# Shaping an antibody against a STAS domain

The antibody Fv in this study covers a mostly helical surface of a STAS domain-containing protein from Pseudomonadota, where leucines and aromatic side chains lie alongside charged residues.

Target: MSQDAPRSWRPTTQLTFETAGEMRDAARRAVAEGARRIDLSEVPQADSAGLALLLDVCREAKRQKQSIDIVGLPDGLTSLADLYGVSDLLPLADSASA

Starting design: VH: DVQLQESGPSLVKPSQTLSLTCSVTGDVNRNFRSSWIRKFPGNRLEYMGYVYGKGRKSYNPSLKSRISITRDTSKNQYYLDLNSVTTEDTATYYCANKGGQYWGQGTLVTVSA VL: DIVLTQSPATLSVTPGNSVSLSCRASQSIGELPHWYQQKSHESPRLLIKALNELNSGIPSRFSGSGSGTDFTLSINSVETEDFGMYFCQQYLNGLVTFGGGTKLEIK

Backbone model:
């Protein structure tokens, strides 16, 4: 059986105040259904509500004893996470993943 | 661990520039970020601004016309300059790093004629 | 602008009892508030990151919760070293603001 890549949730819409509620629900459902990767490489825009979404989803996955990682973190979220001192709370995967 | 220490004058006259230095020691990497925060009499905290990365800066809008935050990575130091001070700038000034994980001990600056 | 309103301004408690400190935002802040403790003559100490994540070295009697605009710091079984000022902080839209603080004092 080929096991090439972990199951991913890959949104293409912004992670902002206006969208965070819907996107949080979608991310939580994806993790509950077996996704082990959040791929943000096609997210066009993110703000602190997007950061809150990611932290909430990671917190829920940990509560359910599921491993998850994040790839493609937008530059805006990288800066916010650093600024607010929460980068160590995000399970960021290296691009090499191998 | 990272350790921060504020230094500078404890008394400044109105209309002068308040200049403070934050010295960073301990196990630091080359990516320094320093925030400046002050605490007024009456225990109100005010975030003043930061410098990050290769010189990216952000300032509290209420201070933007008077504030400058700079750094010297070769000395592991960050600086606060606050121009045209008044007695309302009397406060304890803190530097902080890594989003509030590390704080200096604070330095009281009194602005008085 | 986002205003953080902390209540009560002062809370008197006997050690061993539990307390909750309120922080209310004037608009939703994305459920990311930080909480700080500041004792007399000391620097602020980060307690809680991003709503409910205990900072390293913080006793488990501290916890954070809330959603929307209403946030709470809870201290289960207050100890004598817990007396001092408590501040909430937000960082929405690139602005960092603090609440006015709650003083926790011995009854």
């Amino acid at each position: 059986m080929s096991q090439d890549a972990p199951r991913s949730w890959r949104p293409t819409t912004q992670l902002t105040f206006e969208t965070a509620g819907e996107m949080r629900d979608a991310a939580r459902r994806a993790v509950a259904e077996g996704a082990r990767r959040i791929d943000l490489s096609e997210v066009p825009q993110a703000d602190s509500a997007g950061l809150a979404l990611l932290l909430d989803v990671c917190r829920e996955a940990k509560r359910q004893k599921q491993s998850i990682d994040i790839v493609g973190l937008p530059d805006g979220l990288t800066s916010l996470a650093d600024l607010y001192g929460v980068s160590d709370l995000l399970p960021l995967a290296d691009s090499a993943s191998a | 661990d990272v350790q921060l220490q504020e230094s500078g004058p404890s008394l400044v006259k109105p209309s002068q520039t308040l200049s403070l230095t934050c010295s960073v020691t301990g196990d630091v990497n080359r990516n320094f970020r320093s925030s400046w925060i002050r605490k007024f009499p009456g225990n109100r905290l005010e975030y003043m601004g930061y410098v990050y990365g290769k010189g990216r800066k952000s300032y509290n809008p209420s201070l933007k016309s008077r504030i400058s935050i700079t750094r010297d990575t070769s000395k592991n130091q960050y600086y606060l300059d606050l121009n045209s001070v008044t007695t309302e700038d009397t406060a304890t000034y803190y530097c902080a790093n890594k989003g509030g994980q590390y704080w200096g001990q604070g330095t009281l600056v009194t602005v008085s004629a | 602008d986002i205003v953080l309103t902390q209540s009560p301004a002062t809370l008197s408690v006997t050690p061993g009892n539990s307390v909750s400190l309120s922080c209310r935002a004037s608009q939703s802040i994305g459920e990311l508030p930080h909480w700080y403790q500041q004792k007399s003559h000391e620097s602020p100490r980060l307690l809680i990151k991003a709503l409910n994540e205990l900072n390293s070295g913080i006793p488990s009697r501290f916890s954070g919760s809330g959603s929307g605009t209403d946030f709470t710091l809870s201290i289960n079984s207050v100890e004598t070293e817990d007396f001092g000022m408590y501040f909430c902080q937000q960082y929405l839209n690139g602005l960092v603001t603090f609440g006015g603080g709650t003083k926790l004092e011995i009854k």

All structures and outcomes here come from computer prediction, with nothing measured in a laboratory. Numbering runs sequentially along each chain, without an antibody numbering scheme.

## 1. Light-chain H34Y

Light-chain H34, in CDR-L1, hydrogen-bonds to the backbone of target Y84. True or false: H34Y weakens predicted binding relative to the starting design?

True, and by a wide margin. The variant cannot be placed confidently on the target. Tyrosine may be too long to preserve the histidine's bond, and H34 stays.

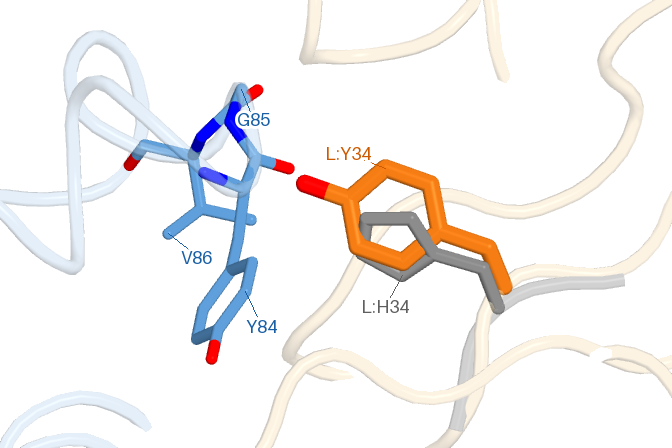
Light-chain H34Y near target Y84, G85 and V86, with the old side chain gray, the new one orange and target residues blue. Throughout, dashed lines are the polar contacts of just the one model drawn; only those that persist from model to model count as bonds in the text.

## 2. Light-chain E31Y

Light-chain E31, in CDR-L1, grazes target R24. In which direction does E31Y push predicted binding?

Nowhere; it stays about level. Tyrosine only brushes target A52, apparently trading one marginal contact for another. The mutation is not kept.

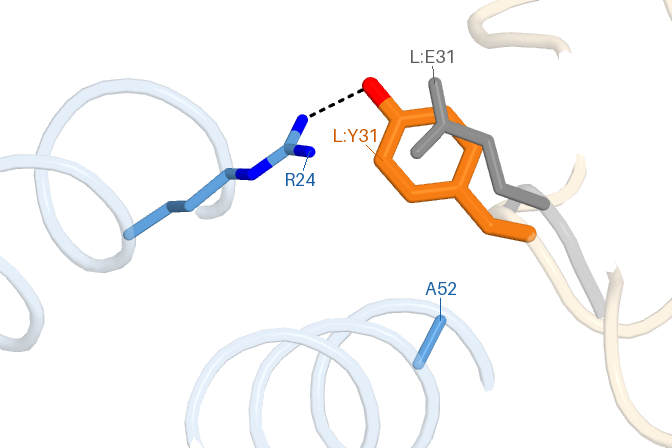
Light-chain E31Y with target R24 and A52.

## 3. Heavy-chain N31G and light-chain Y91F

Heavy-chain N31, in CDR-H1, has no steady contact, while light-chain Y91, in CDR-L3, rests against target Y84 and hydrogen-bonds to it through its own backbone. Do N31G and Y91F strengthen the modelled hold?

Yes, and this becomes the best design so far. Heavy-chain G31 remains unengaged, but light-chain F91 nestles among target L51, L80 and Y84, and the backbones of light-chain L32 and H34 gain hydrogen bonds to that tyrosine. Shedding a hydroxyl plausibly suits this greasy patch, though neither mutation is tested alone.

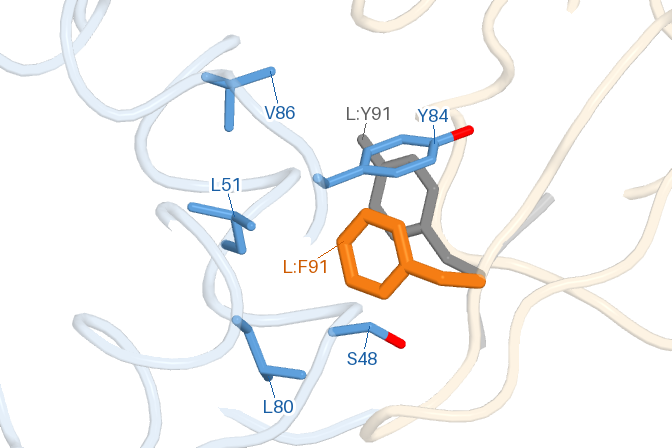
Light-chain Y91F with target L51, L80 and Y84.

## 4. Light-chain K49G

Light-chain K49, a framework residue, forms a salt bridge with target D88 and leans on target L89. If we introduce K49G, does predicted binding go down?

Yes, it drops steeply, and no reliable binding arrangement emerges. Glycine offers neither charge nor a hydrocarbon stem, which probably explains the loss. K49 stays.

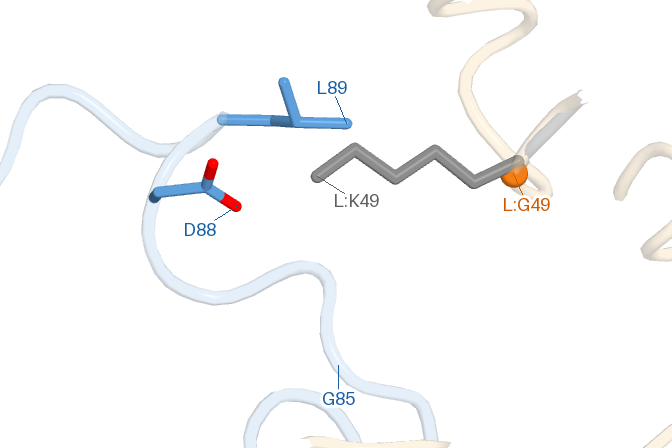
Light-chain K49G with target G85, D88 and L89.

## 5. Heavy-chain K98L

Heavy-chain K98, in CDR-H3, just reaches target G85. True or false: with K98L, the antibody is predicted to bind less well than the best design so far?

True, so the mutation is dropped. Leucine meets target L83 and Y84, and heavy-chain Q101 bonds to the backbone of target G85. However, the backbones of light-chain H34 and Q89 lose their hydrogen bonds to target Y84. The new packing may cost more than it adds.

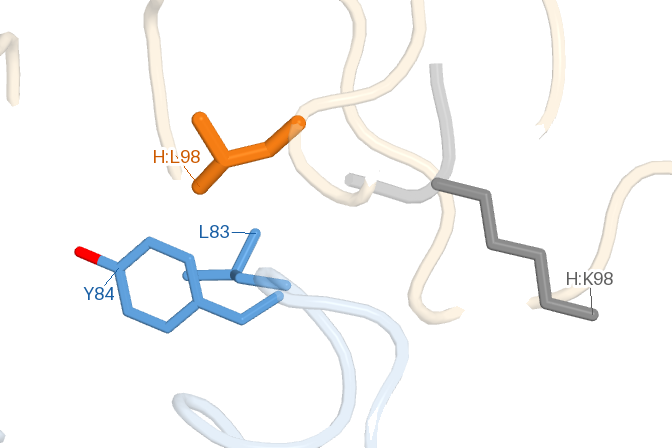
Heavy-chain K98L with target L83 and Y84.

## 6. Light-chain Q90H and F91Y

In CDR-L3, light-chain Q90 lightly touches target Y84, and light-chain F91 contacts target L51, L80 and Y84. Which way do Q90H and F91Y move predicted binding?

Far downward, leaving no convincing placement, and neither is kept. The starting design accommodates tyrosine at 91, so the histidine or the combination may be disturbing the loop, but the effects cannot be separated.

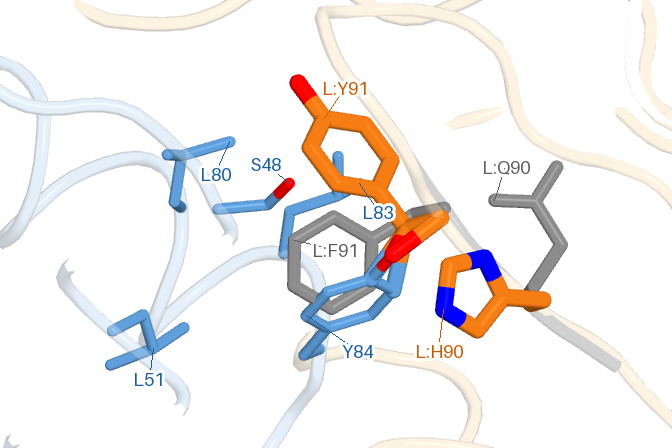
Light-chain Q90H and F91Y with target L51, L80 and Y84.

## 7. Light-chain A50E

The backbone of light-chain A50, in CDR-L2, hydrogen-bonds to target R59. Does A50E strengthen predicted binding?

No, it gets much weaker, and A50 stays. The modelled complex is too uncertain to assign contacts. Although an arginine is close, glutamate may end up burying its charge beside target L55, V86 and L89.

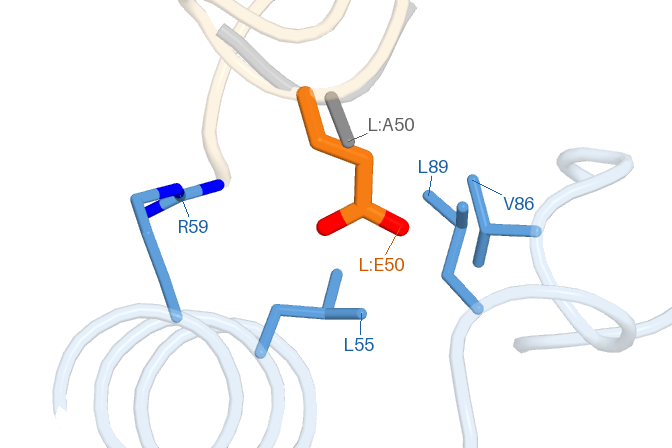
Light-chain A50E with target L55, R59, V86 and L89.

## 8. Light-chain F91V

Light-chain F91 sits against target L51, L80 and Y84. If we make F91V, does computed binding fall?

Yes, it falls. Valine keeps the contact with target Y84 but loses both leucines, suggesting that this position needs reach as well as hydrophobicity. F91 stays.

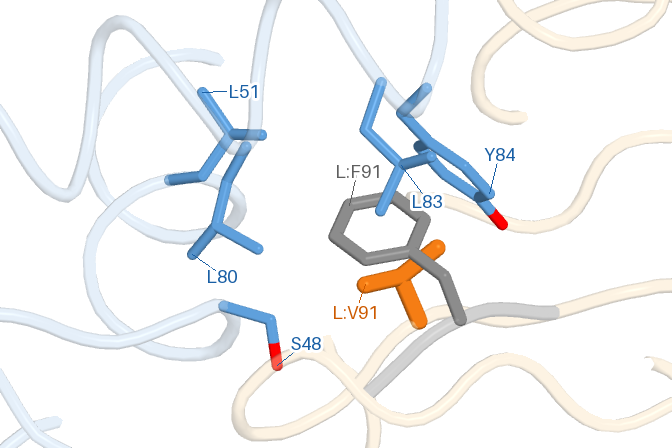
Light-chain F91V with target L51, L80 and Y84.

## 9. Light-chain K49T

Light-chain K49 pairs with target D88 and touches target L89. True or false: K49T lowers expected binding?

True, severely, and the antibody finds no dependable position. Threonine is short and uncharged, so this result, like the glycine one, points to a need for lysine's long, positive side chain. K49 is retained.

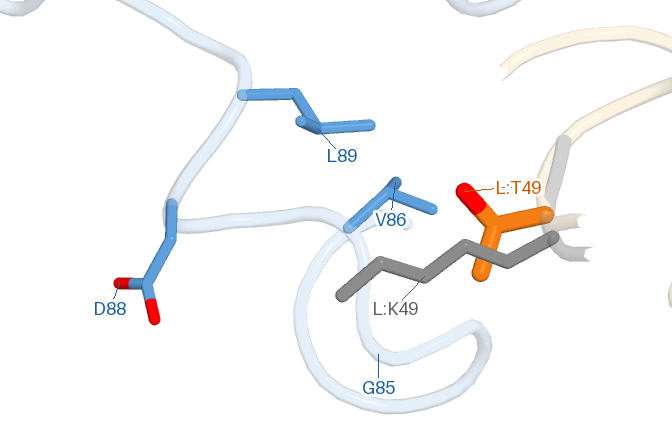
Light-chain K49T with target D88 and L89.

## 10. Heavy-chain R33H

Heavy-chain R33, in CDR-H1, lies against target D82 and L83. In which direction does R33H push predicted binding?

Upward, making this the best design so far. Histidine touches target L83, which also gains packing from heavy-chain Y52 and a backbone-to-backbone hydrogen bond with heavy-chain G99. The backbone of light-chain N93 bonds to target S48, while that of light-chain H34 releases target Y84. The more compact side chain may let neighbouring loops settle closer.

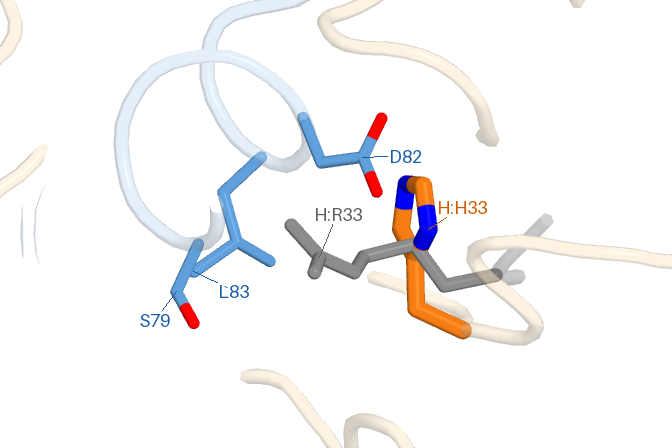
Heavy-chain R33H with target S79, D82 and L83.

## 11. Light-chain E31Y and A50W

Light-chain E31 now has no lasting contact, and the backbone of light-chain A50 bonds to target R59. Do E31Y and A50W tighten the modelled grip?

No, it stays roughly where it was, and neither is adopted. Y31 remains unengaged. W50 keeps the backbone bond and covers target A52, L55 and L89, but light-chain L32 loses the first two of these. There seems to be room for bulk, though it largely replaces a neighbour's packing.

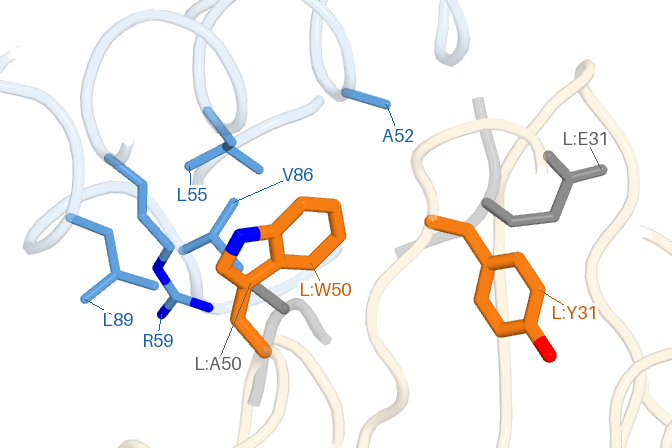
Light-chain E31Y and A50W with target A52, L55, R59 and L89.

## 12. Light-chain G30Y

Light-chain G30, in CDR-L1, skims target A52. If we introduce G30Y, does predicted binding go down?

No, it holds about steady. Tyrosine spreads over target F17, A20, A49 and A52, and the contacts do not explain why this brings no gain. G30 stays.

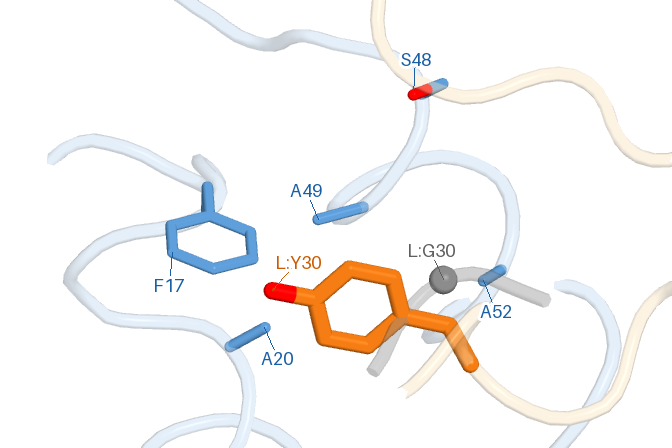
Light-chain G30Y with target F17, A20, A49 and A52.

## 13. Light-chain G30D and F91L

Light-chain G30 grazes target A52, while light-chain F91 now rests on target L80 and Y84. True or false: G30D with F91L reduces predicted affinity?

True, and both are discarded. Aspartate only brushes target R24 and A52; leucine retains target Y84 but misses L80. That resembles the valine variant, although the aspartate could also contribute.

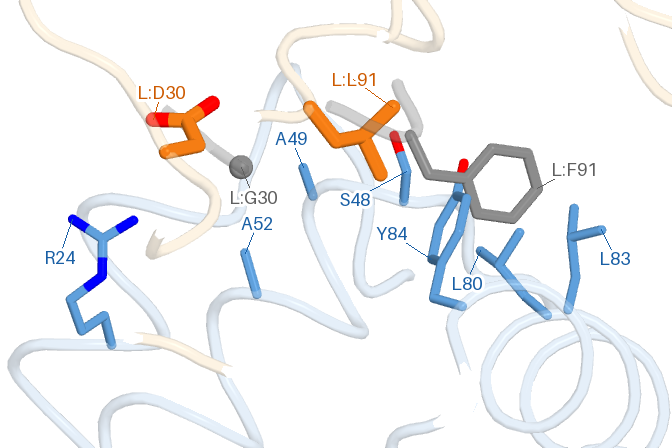
Light-chain G30D and F91L with target R24, A52, L80 and Y84.

## 14. Light-chain F91A and N93G

Light-chain F91 contacts target L80 and Y84. Its loop neighbour N93 touches target F17 and bonds through its backbone to target S48. Where do F91A and N93G send computed binding?

Downward, so neither is kept. Alanine reaches only target Y84, and glycine makes just a glancing contact with target S48. Lost packing at either position could be responsible.

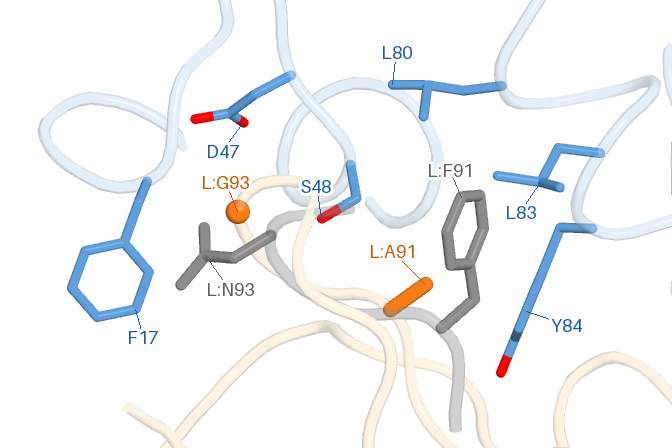
Light-chain F91A and N93G with target F17, S48, L80 and Y84.

## 15. Heavy-chain G99Y and light-chain N93Q

Heavy-chain G99, in CDR-H3, shares a backbone-to-backbone hydrogen bond with target L83, and light-chain N93 engages target F17 and S48. Do G99Y and N93Q strengthen predicted binding?

No, it weakens greatly, and both are dropped. Glutamine preserves the asparagine's contacts, whereas tyrosine loses the backbone bond and leans on target Y84. Close backbone approach may require glycine, though this pair does not isolate that effect.

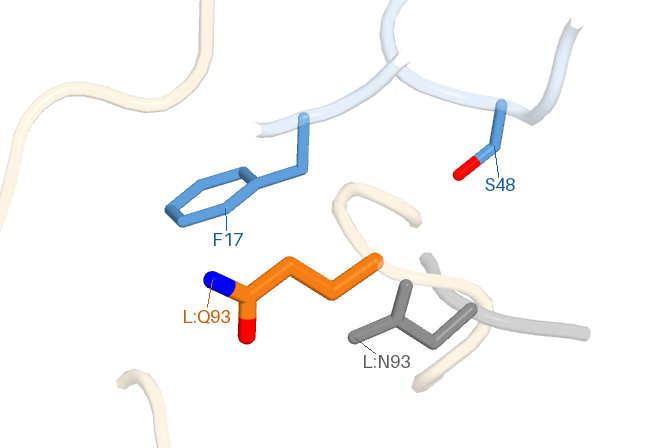
Light-chain N93Q with target F17 and S48.

## 16. Heavy-chain K98Y and Q101A

In CDR-H3, heavy-chain K98 brushes target D82 and G85, and heavy-chain Q101 has no consistent partner. If we introduce K98Y and Q101A, does predicted binding drop?

No, it goes up, giving a new best design so far. Y98 packs against target D82, A101 makes no steady contact, and heavy-chain R30 gains a salt bridge to the same aspartate. Unlike the earlier leucine, tyrosine may add packing without crowding target Y84, but the two mutations share the credit.

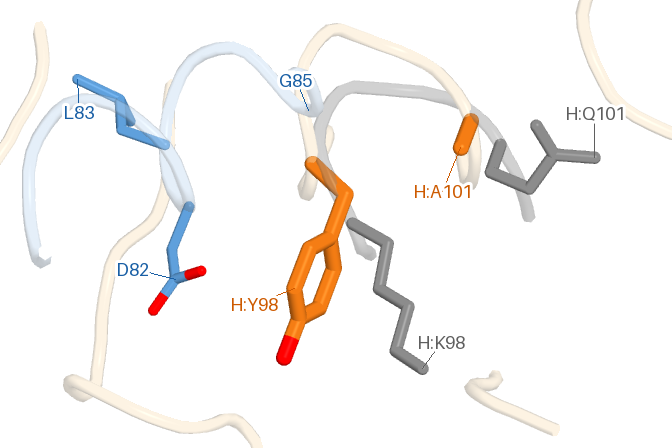
Heavy-chain K98Y and Q101A with target D82, L83 and G85.

## 17. Heavy-chain R30T and G99D

Heavy-chain R30, in CDR-H1, pairs with target D82, and heavy-chain G99 bonds to the backbone of target L83. True or false: R30T with G99D weakens expected binding?

True, drastically; no trustworthy complex results, and neither is kept. Threonine cannot form the salt bridge, and aspartate adds bulk and negative charge near target D82. Either could account for the loss.

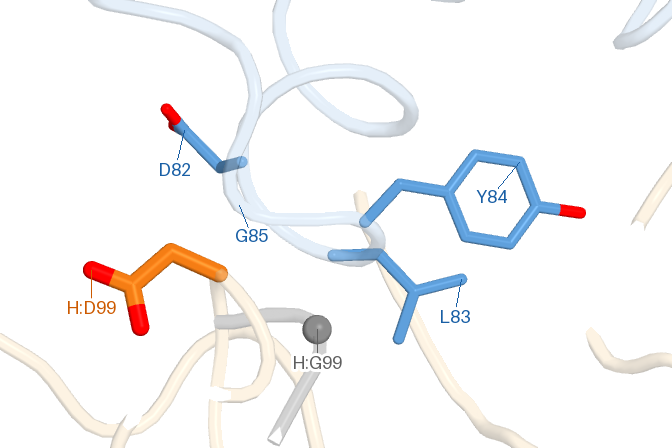
Heavy-chain G99D with target D82, L83, Y84 and G85.

## 18. Heavy-chain Y98F and light-chain F91A

Heavy-chain Y98 lies against target D82. Light-chain F91 now touches target Y84 and bonds through its backbone to target S48. In which direction do Y98F and F91A push predicted binding?

Sharply downward, and both are rejected. The antibody shifts, with F98 against target L83 and Y84, and A91 against Y84 alone. New light-chain contacts appear, but heavy-chain R30, Y50 and Y52 lose their links to target D82, Y84 and L80, respectively. Like leucine, phenylalanine at 98 may be drawn toward the hydrophobic patch at other contacts' expense, though F91A could also drive the loss.

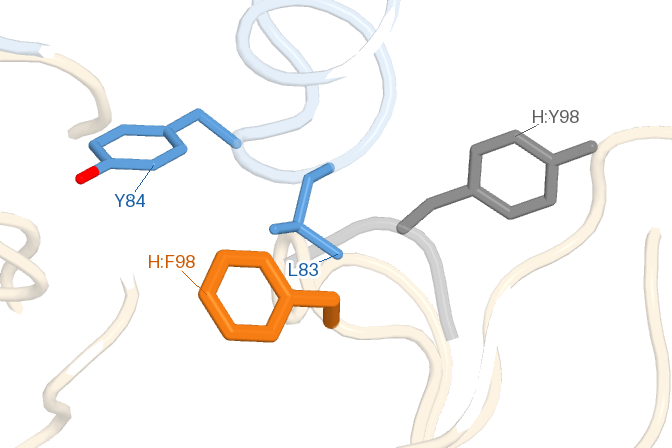
Heavy-chain Y98F with target L83 and Y84.

## The resulting design

Variant 16 is the best overall, carrying heavy-chain N31G, R33H, K98Y and Q101A with light-chain Y91F. It is predicted to bind far better than the starting design, although its modelled interface is only moderately confident.

Final design: VH: DVQLQESGPSLVKPSQTLSLTCSVTGDVNRGFHSSWIRKFPGNRLEYMGYVYGKGRKSYNPSLKSRISITRDTSKNQYYLDLNSVTTEDTATYYCANYGGAYWGQGTLVTVSA VL: DIVLTQSPATLSVTPGNSVSLSCRASQSIGELPHWYQQKSHESPRLLIKALNELNSGIPSRFSGSGSGTDFTLSINSVETEDFGMYFCQQFLNGLVTFGGGTKLEIK

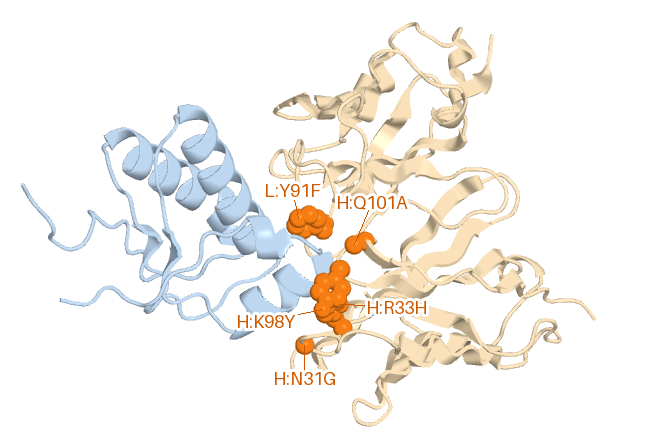
The final complex, with the target pale blue, the antibody pale orange and side chains that differ from the start as orange spheres.

## What this target wants

The predictions favor a binder that grips the target from D82 to D88 with both chains. Around target Y84, they favor histidine at light-chain 34 and phenylalanine at light-chain 91, supported by heavy-chain Y50. Opposite target D88, they favor lysine at light-chain 49.

At target D82 and L83, the preferred heavy-chain combination is a positive R30, a compact H33, aromatic Y52 and Y98, and glycine at 99 for backbone contact, with Y98 tested only alongside A101.

The predictions argue against shortening light-chain 49 or 91, placing tyrosine at light-chain 34, or adding negative charge at light-chain 50. Leucine at heavy-chain 98 is also disfavored, as are the paired mutations that replace heavy-chain G99 or light-chain Q90. Extra aromatic rings at light-chain 30, 31 and 50 bring no clear predicted benefit, even where they touch more of the target.